# Designing a minibinder for a Providencia DUF3850 protein

The target is a DUF3850 domain-containing protein from Providencia.

Target sequence: MAKHLLKIKPEYFEKILRKEKRAEFRHNDRNFLCTDILILQEIKLTCGSRQGGEYTGREITCVITDVTKVNDVYAELAHLPEFVMLSFLVVERRL

Starting binder sequence: GKKEAAEALVENMSDAQVKGLIEDLAEQGVDNAEAFEKALKKDPKAFLKAFRKFFLKFAKKNPEEFLEFAGKQ

Structure prediction before any mutation:
């Protein structure tokens, strides 16, 4: 069981709070597993940047309930970066 | 019910609609763009094919979640 800190944009942070979003699409740059913890840290991005920004101080803690990988079964697709959809349940909010 | 609706949505998506949905997903994640750009440059057709399979797989397992991000296209 691991904890993963992930940045999340305010629009999607709000959707999770409203129970309108229950999965996160991410580059599979680490080993996400069921029962792992996601700590989604709300970040306001710098104008025109998707990488730099300022944390708002709000967080949502989730548990991963399912990991769905973009197809990794075929060798001809092995050269592509792998993406995952992380299904989760919210267990705590720090607003 | 919702599983059939989600599967039907995936099955009826054009290539343009699939590409649009992929782009929406890439925009949502803060760190997604770099990996997405690399994948798209390497092999656009394989990338699209992989995501069709992924969307169908996800829709079967998580129909409500799929419809939440895809059903309002």
């Amino acid at each position: 069981m691991a904890k993963h800190l992930l940045k999340i944009k305010p629009e999607y942070f709000e959707k999770i709070l409203r129970k309108e979003k229950r999965a996160e699409f991410r580059h599979n740059d680490r080993n996400f597993l069921c029962t792992d913890i996601l700590i989604l840290q709300e970040i306001k991005l710098t104008c025109g940047s998707r990488q730099g920004g300022e944390y708002t101080g709000r967080e949502i803690t989730c548990v991963i309930t399912d990991v769905t990988k973009v197809n990794d079964v075929y060798a001809e697709l092995a050269h592509l970066p792998e993406f995952v959809m992380l299904s989760f349940l919210v267990v705590e909010r720090r607003l | 019910g919702k599983k059939e609706a989600a599967e039907a949505l995936v099955e009826n998506m054009s290539d343009a609609q699939v590409k649009g949905l992929i782009e929406d997903l890439a925009e949502q994640g803060v760190d997604n763009a770099e990996a997405f750009e690399k994948a798209l440059k390497k092999d656009p057709k394989a990338f699209l094919k992989a995501f069709r399979k992924f969307f169908l797989k996800f829709a079967k397992k998580n129909p409500e979640e799929f419809l939440e991000f895809a059903g309002k296209q």

All structures and changes in binding described here are computed predictions, and none has been checked by experiment.

## Variant 1

Does the variant with serine in place of the binder's Lys57 show enhanced predicted affinity over the starting design?

No, diminished. In helix 4, Lys57 lies against the target's Thr68 and hydrogen-bonds to the backbone of its Lys69. Serine only grazes Thr68, so the loss probably reflects its shorter reach. The starting design remains the incumbent, the best so far and the basis for the next variant.

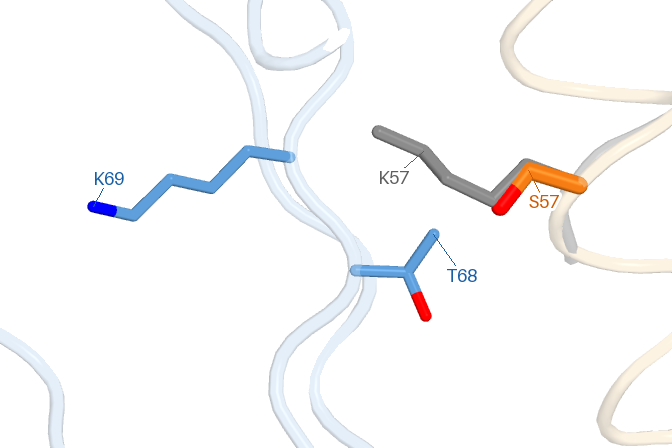
Serine (orange) in place of binder Lys57 (gray), with target Thr68 and Lys69 (blue). The close-ups each come from a single predicted structure, whose polar contacts are dashed; the text follows the consensus of the predictions, so the two can differ.

## Variant 2

Does predicted binding survive intact with tyrosine in place of the binder's Leu25 and leucine in place of both Ala33 and Glu34?

Yes, intact, though without a gain, so the incumbent stays. In helix 2, Tyr25 rests on the target's Phe25 and Met85 as leucine did. The new leucines in helix 3 replace residues with no steady target contact and only brush the target's Arg50, apparently burying little of their nonpolar surface.

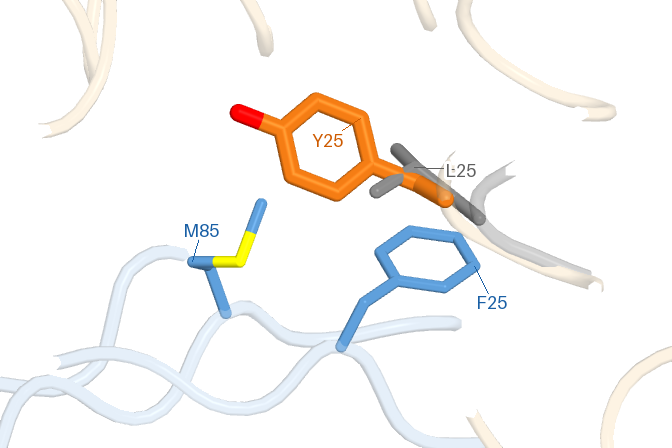
Tyrosine in place of binder Leu25, with target Phe25 and Met85.

## Variant 3

Relative to the incumbent, is a binder with tyrosine in place of Ala35, lysine in place of Glu65 and arginine in place of Glu68 predicted to be tighter or looser?

Neither; modelled affinity is about that of the incumbent, which stays. Tyr35 in helix 3 meets the same target residues as alanine: His27, Pro81 and Phe83. Helix 5, now more positive, loses its salt bridges to the target's Arg22. New contacts elsewhere, including a salt bridge from binder Lys49 to target Glu76, may compensate.

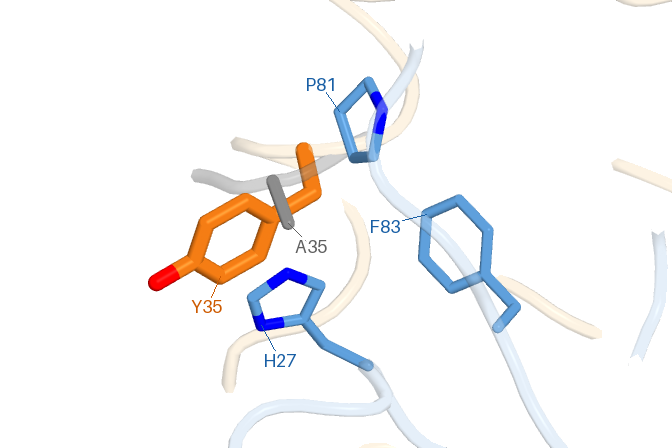
Tyrosine in place of binder Ala35, with target His27, Pro81 and Phe83.

## Variant 4

How would you characterise the predicted effect of serine in place of the binder's Val30?

Neutral: computed binding is essentially unaltered, and valine stays. In helix 3, Val30 sits against the target's Lys7 and Ile8, whereas the small, polar serine only skims its Lys7 and Arg26. Valine's packing here seems to contribute little.

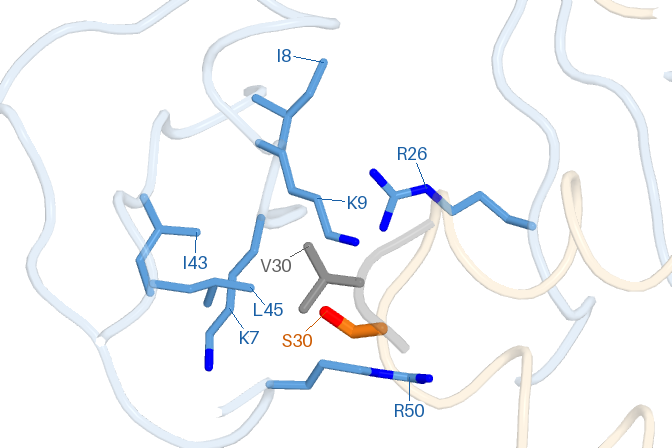
Serine in place of binder Val30, with target residues including Lys7, Ile8 and Arg26.

## Variant 5

Does the variant with valine in place of the binder's Leu25 show enhanced predicted affinity over the incumbent?

No, comparable, so leucine is kept. The shorter valine still reaches the target's Phe25 but not its Met85. Together with the tyrosine in variant 2, this suggests that the position accepts several sizes of side chain able to cover Phe25.

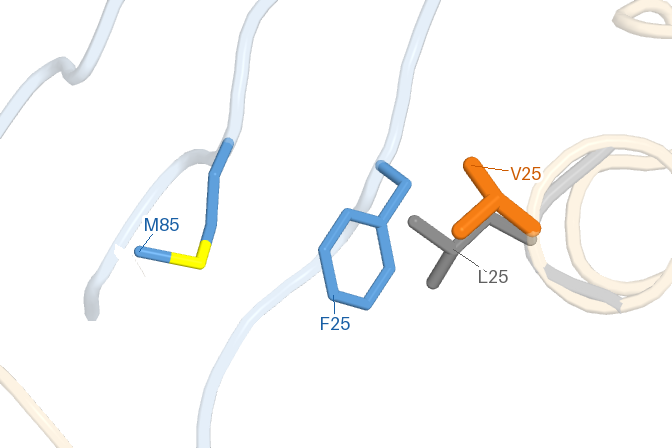
Valine in place of binder Leu25, with target Phe25 and Met85.

## Variant 6

Does modelled binding survive intact with leucine in place of the binder's Phe58?

Yes, intact, and the incumbent is unchanged. From helix 4, leucine presses against the target's Thr68 and Met85 as phenylalanine did. An aromatic ring appears unnecessary for covering this patch.

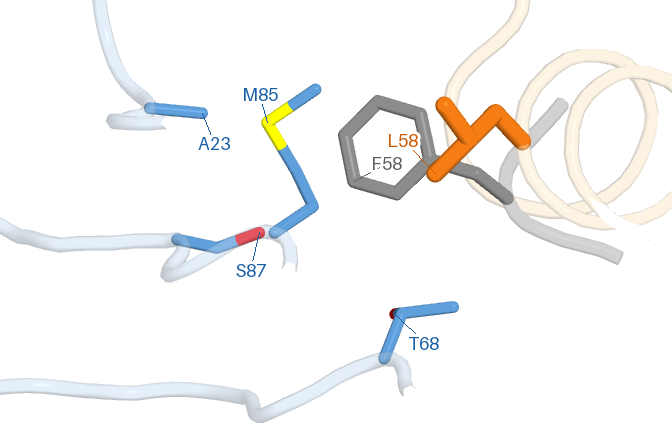
Leucine in place of binder Phe58, with target Ala23, Thr68, Met85 and Ser87.

## Variant 7

With histidine in place of its Phe58, is the binder predicted to be tighter or looser than the incumbent?

Neither; expected affinity is much the same, and phenylalanine stays. The smaller, more polar ring keeps contact with the target's Met85 but lets go of its Thr68. A new salt bridge from binder Lys49 to target Glu76 and a hydrogen bond from binder Glu65 to target Ser87 may offset that loss.

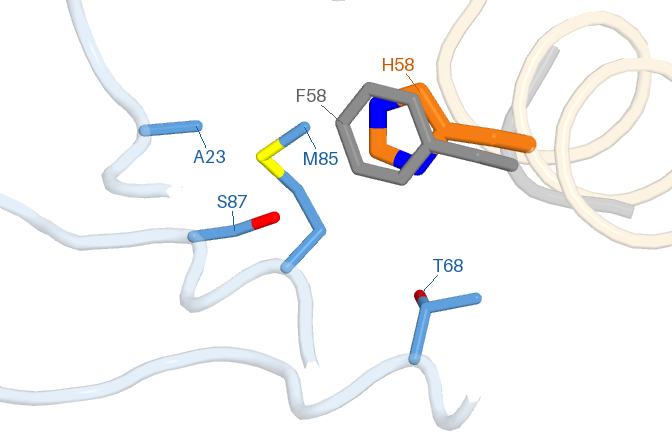
Histidine in place of binder Phe58, with target Ala23, Thr68, Met85 and Ser87.

## Variant 8

What is the predicted effect on binding of tryptophan in place of the binder's Glu68?

Neutral: modelled binding holds steady, and the replacement is not kept. Glu68 in helix 5 forms a salt bridge with the target's Arg22. Tryptophan instead lies across the target's Lys15, Glu20 and Lys21, apparently trading a charge pair for surface contact of similar worth.

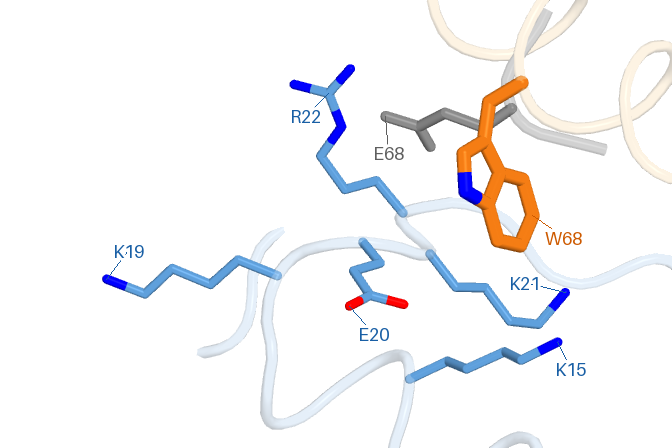
Tryptophan in place of binder Glu68, with target residues including Lys15, Glu20, Lys21 and Arg22.

## Variant 9

Does the variant with histidine in place of the binder's Asn62 show enhanced predicted affinity over the incumbent?

Yes, greatly enhanced, and it becomes the incumbent. Asn62, in the loop between helices 4 and 5, hydrogen-bonds to the target's Asp66. Histidine keeps that bond and also nestles against the aspartate, while binder Glu68 gains a hydrogen bond to the backbone of target Arg22. A ring that both donates a hydrogen bond and offers packing surface plausibly suits this acidic site, though these modest changes do not fully explain so large a gain.

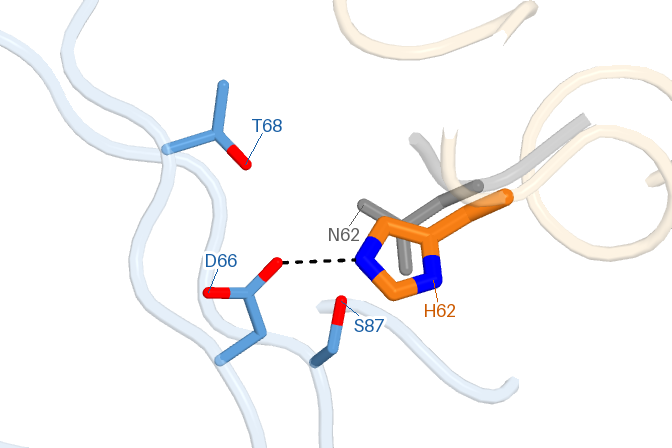
Histidine in place of binder Asn62, with target Asp66, Thr68 and Ser87.

## Variant 10

Does predicted binding survive intact when the binder has proline in place of Asn32, glutamate in place of Ala35 and tyrosine in place of Phe47?

Yes, intact, but no better, so none is carried forward. In helix 3, proline gives up Asn32's hydrogen bonds to the backbone of target Phe25 and His27, while Glu35 gains a hydrogen bond to that histidine. In helix 4, Tyr47 keeps contact with target Phe83 and hydrogen-bonds to the backbone of target Pro81. Gains and losses may cancel.

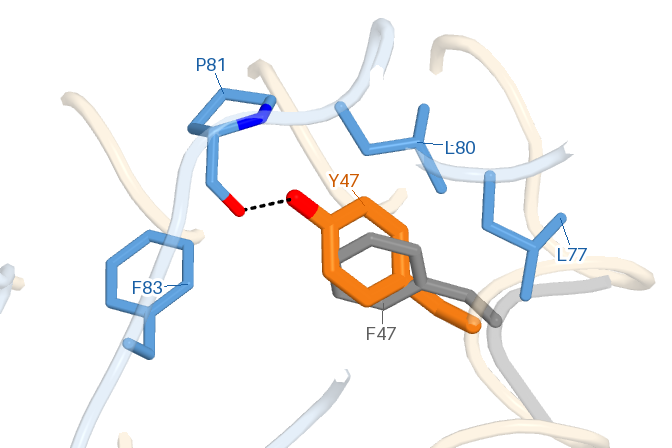
Tyrosine in place of binder Phe47, with target Leu77, Leu80, Pro81 and Phe83.

## Variant 11

Relative to the incumbent, is a binder with tyrosine in place of Ala50 expected to be tighter or looser?

Looser, so alanine stays. Ala50 in helix 4 sits against the target's Tyr74. Tyrosine reaches instead to the target's Val70 and Leu77 and hydrogen-bonds to the backbone of its Phe83. Contacts fall away elsewhere, including the salt bridge from binder Glu27 to target Lys9, suggesting that the bulky ring shifts how the binder sits.

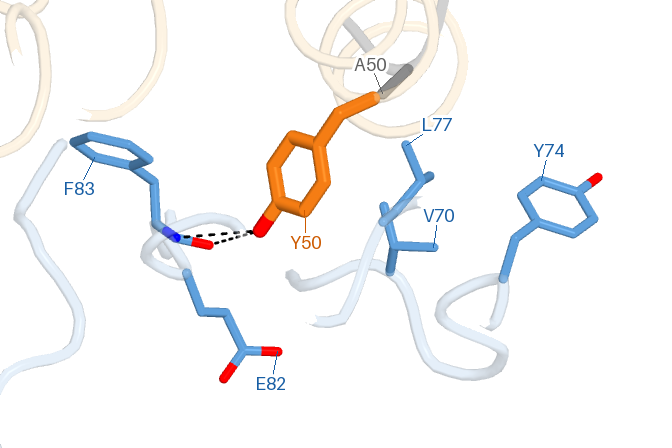
Tyrosine in place of binder Ala50, with target residues including Val70, Tyr74, Leu77 and Phe83.

## Variant 12

How would you characterise the predicted effect of aspartate in place of the binder's Glu65?

Favourable: computed binding improves, and Asp65 joins His62 in the incumbent. Glu65 in helix 5 merely rests against the target's Arg22, whereas aspartate also forms a salt bridge with it. The shorter side chain probably positions the same charge better. Binder Glu68 exchanges target Arg22 for target Lys15, and binder Glu37 gains a salt bridge to target Arg50.

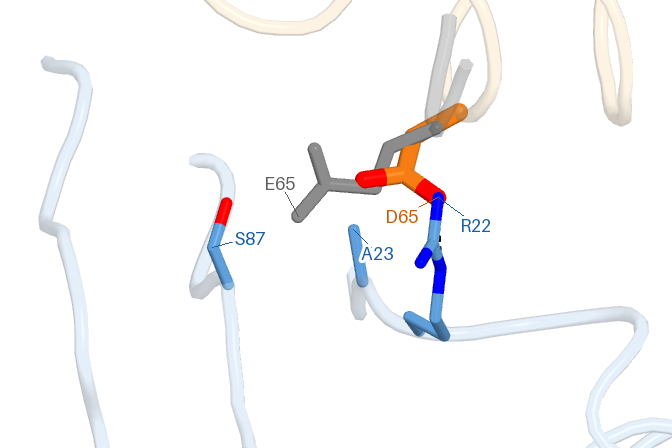
Aspartate in place of binder Glu65, with target Arg22, Ala23 and Ser87.

## Variant 13

Does a binder with serine in place of Gln28, proline in place of Val30 and tyrosine in place of Phe47 show enhanced predicted affinity over the incumbent?

Yes, enhanced, and all three replacements are carried forward. In helix 2, Ser28 stays against target Tyr12 and trades glutamine's hydrogen bond to target Lys21 for one to target Glu24, adding a backbone-to-backbone bond with target Lys9. Pro30 leaves the target's Ile8 but fits against its Lys7, Lys9, Ile43 and Leu45, and neighbouring binder Asp31 gains a salt bridge to Lys7. Tyr47 again bonds to the backbone of target Pro81. The compact residues may let the two backbones draw closer, but no single replacement can be credited.

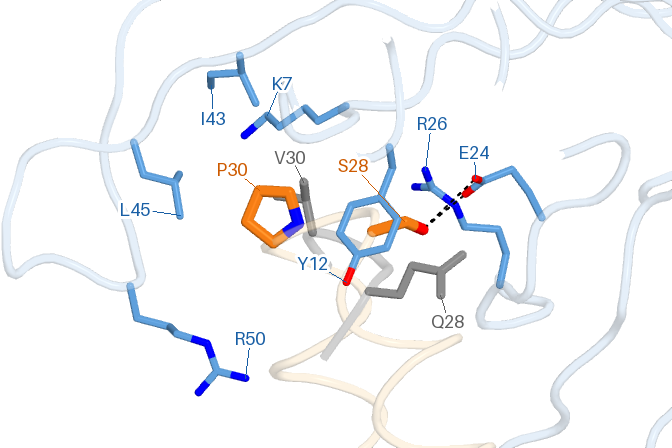
Proline in place of binder Val30 and serine in place of Gln28, with target residues including Lys7, Tyr12, Glu24, Ile43 and Leu45.

## Variant 14

Does computed binding survive intact with methionine in place of the binder's Glu68?

Yes, intact, and the incumbent stands. Glu68 now lies against the target's Glu20, placing two negative charges close together. Methionine keeps the contact without the charge. The lack of a gain suggests that this repulsion costs little.

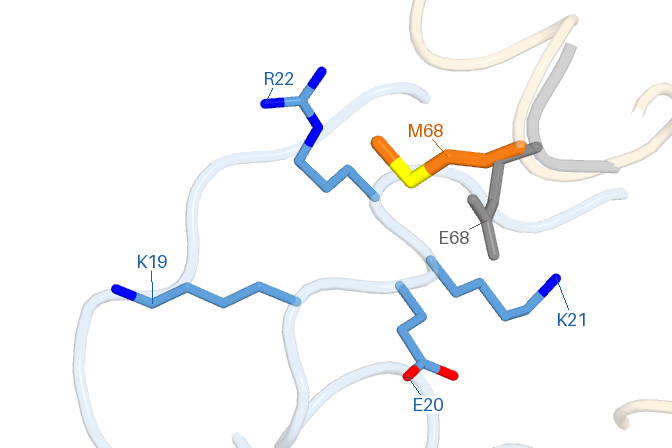
Methionine in place of binder Glu68, with target Lys19, Glu20, Lys21 and Arg22.

## Variant 15

Is a binder with serine in place of Pro30 and proline in place of both Lys53 and Lys57 predicted to be tighter or looser than the incumbent?

Far looser, and it is set aside. Ser30 loses proline's hold on the target's Ile43 and Leu45. Pro53 still meets target Tyr74, but Pro57 forfeits lysine's contacts with target Thr68 and Lys69 and its salt bridge to target Asp72. Proline lacks the backbone hydrogen that holds a helix together, so helix 4 may also be distorted. The separate costs cannot be untangled.

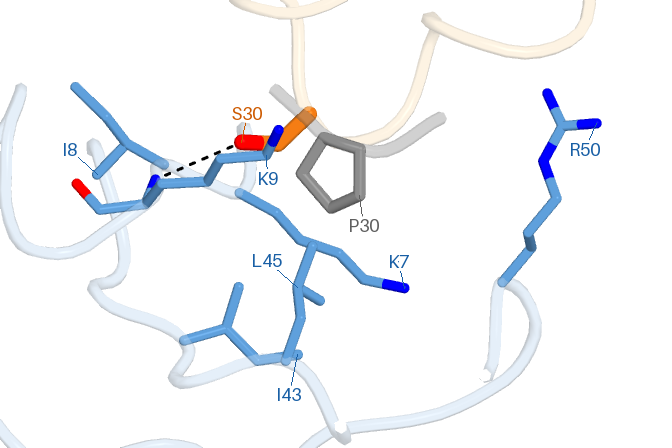
Serine in place of binder Pro30, with target residues including Lys7, Lys9, Ile43 and Leu45.

## Variant 16

What is the predicted effect of giving the binder leucine in place of Ala33, lysine in place of Ala39 and tryptophan in place of Glu68?

Unfavourable: modelled binding suffers, and the incumbent stays. Leu33 loses alanine's faint contact with target Arg50, while Lys39 in helix 3 meets target Pro81 and Phe83 as alanine did. Trp68 repeats its contacts from variant 8, where it is neutral alone. These contacts do not explain the decline, although helix 3 may shift, since binder Pro30 loses target Ile43 and binder Asp31 loses target Lys7.

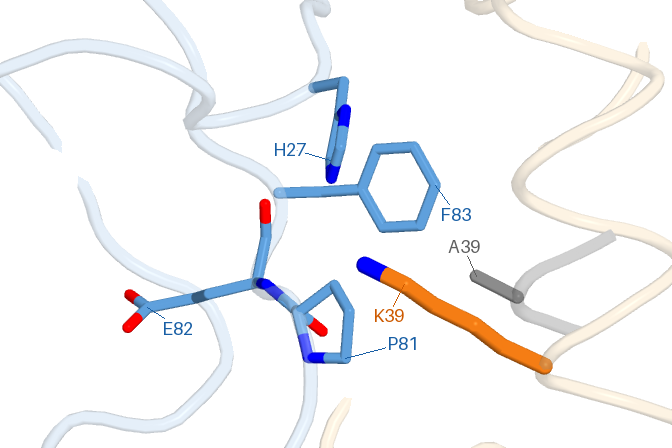
Lysine in place of binder Ala39, with target His27, Pro81, Glu82 and Phe83.

## Variant 17

Does a binder with leucine in place of Asp24 and tryptophan in place of both Asn32 and Asp65 show enhanced predicted affinity over the incumbent?

No, greatly diminished, and nothing is kept. Leu24 in helix 2 only brushes target Tyr12, as aspartate did. Trp32 leans on the target's Phe25, Arg26 and Phe83 but lacks asparagine's hydrogen bonds to the target backbone. Trp65 covers the target's Arg22, Ala23 and Met85 but cannot form the salt bridge. Taken together, added bulk seems a poor substitute for these polar links.

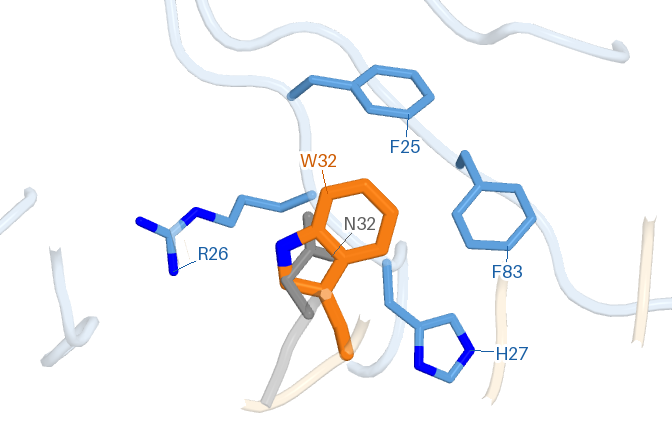
Tryptophan in place of binder Asn32, with target Phe25, Arg26, His27 and Phe83.

## Variant 18

Does predicted binding survive intact when the binder has aspartate in place of Asn32, isoleucine in place of Phe54 and proline in place of Lys57?

No, it weakens, and the incumbent stays. Asp32 gains a salt bridge to target Arg26 but loses the bond to the backbone of target Phe25. In helix 4, Phe54 spans the target's Phe25, Thr68, Val70 and Met85, whereas isoleucine reaches only its Lys69 and Val70. Pro57 touches target Thr68 but makes none of lysine's polar links. Any of these losses could contribute.

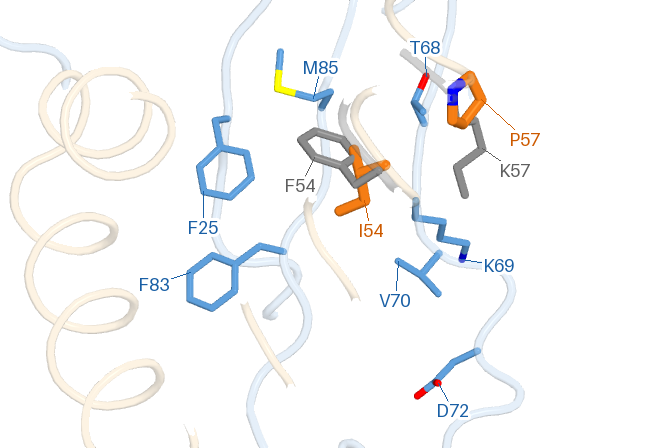
Isoleucine in place of binder Phe54 and proline in place of Lys57, with target residues including Phe25, Thr68, Lys69, Val70, Asp72 and Met85.

## What this target wants from a binder

The best design overall is variant 13, predicted to bind far better than the starting design. It carries Ser28, Pro30, Tyr47, His62 and Asp65.

Final binder sequence: GKKEAAEALVENMSDAQVKGLIEDLAESGPDNAEAFEKALKKDPKAYLKAFRKFFLKFAKKHPEDFLEFAGKQ

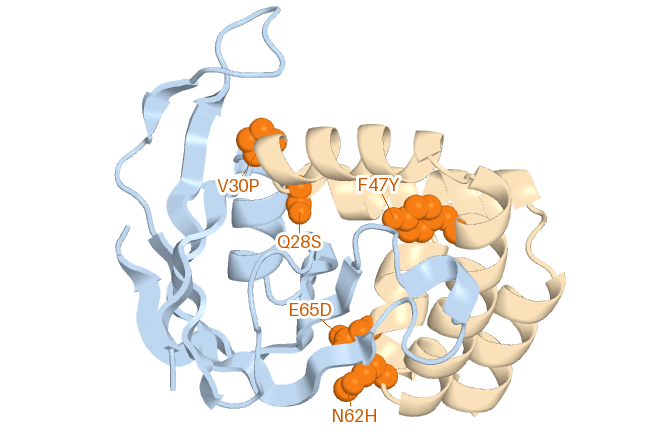
The whole final complex, with the target pale blue, the binder pale orange and the side chains that differ from the start as orange spheres.

The predictions favour a nonpolar centre, with binder Leu25, Phe36, Phe54 and Phe58 together covering the target's Phe25, Val70, Phe83 and Met85. Binder positions 25 and 58 tolerate several side chains, as does position 68 at the edge.

Around that centre, they favour well-placed polar groups on the binder: histidine at 62 against target Asp66, aspartate at 65 against target Arg22, and a long lysine at 57 reaching target Lys69 and Asp72. The binder's small Ser28, compact Pro30 and hydrogen-bonding Tyr47 are favoured as a set. Its Asn32 ties into the target backbone, though one variant loses those bonds without a net cost.

The predictions argue against replacing binder Lys57, since every variant lacking it fares worse, and against a bulky ring at binder position 50. Prolines in helix 4 and tryptophans at positions 32 and 65 also look best avoided, although that evidence comes only from combined replacements.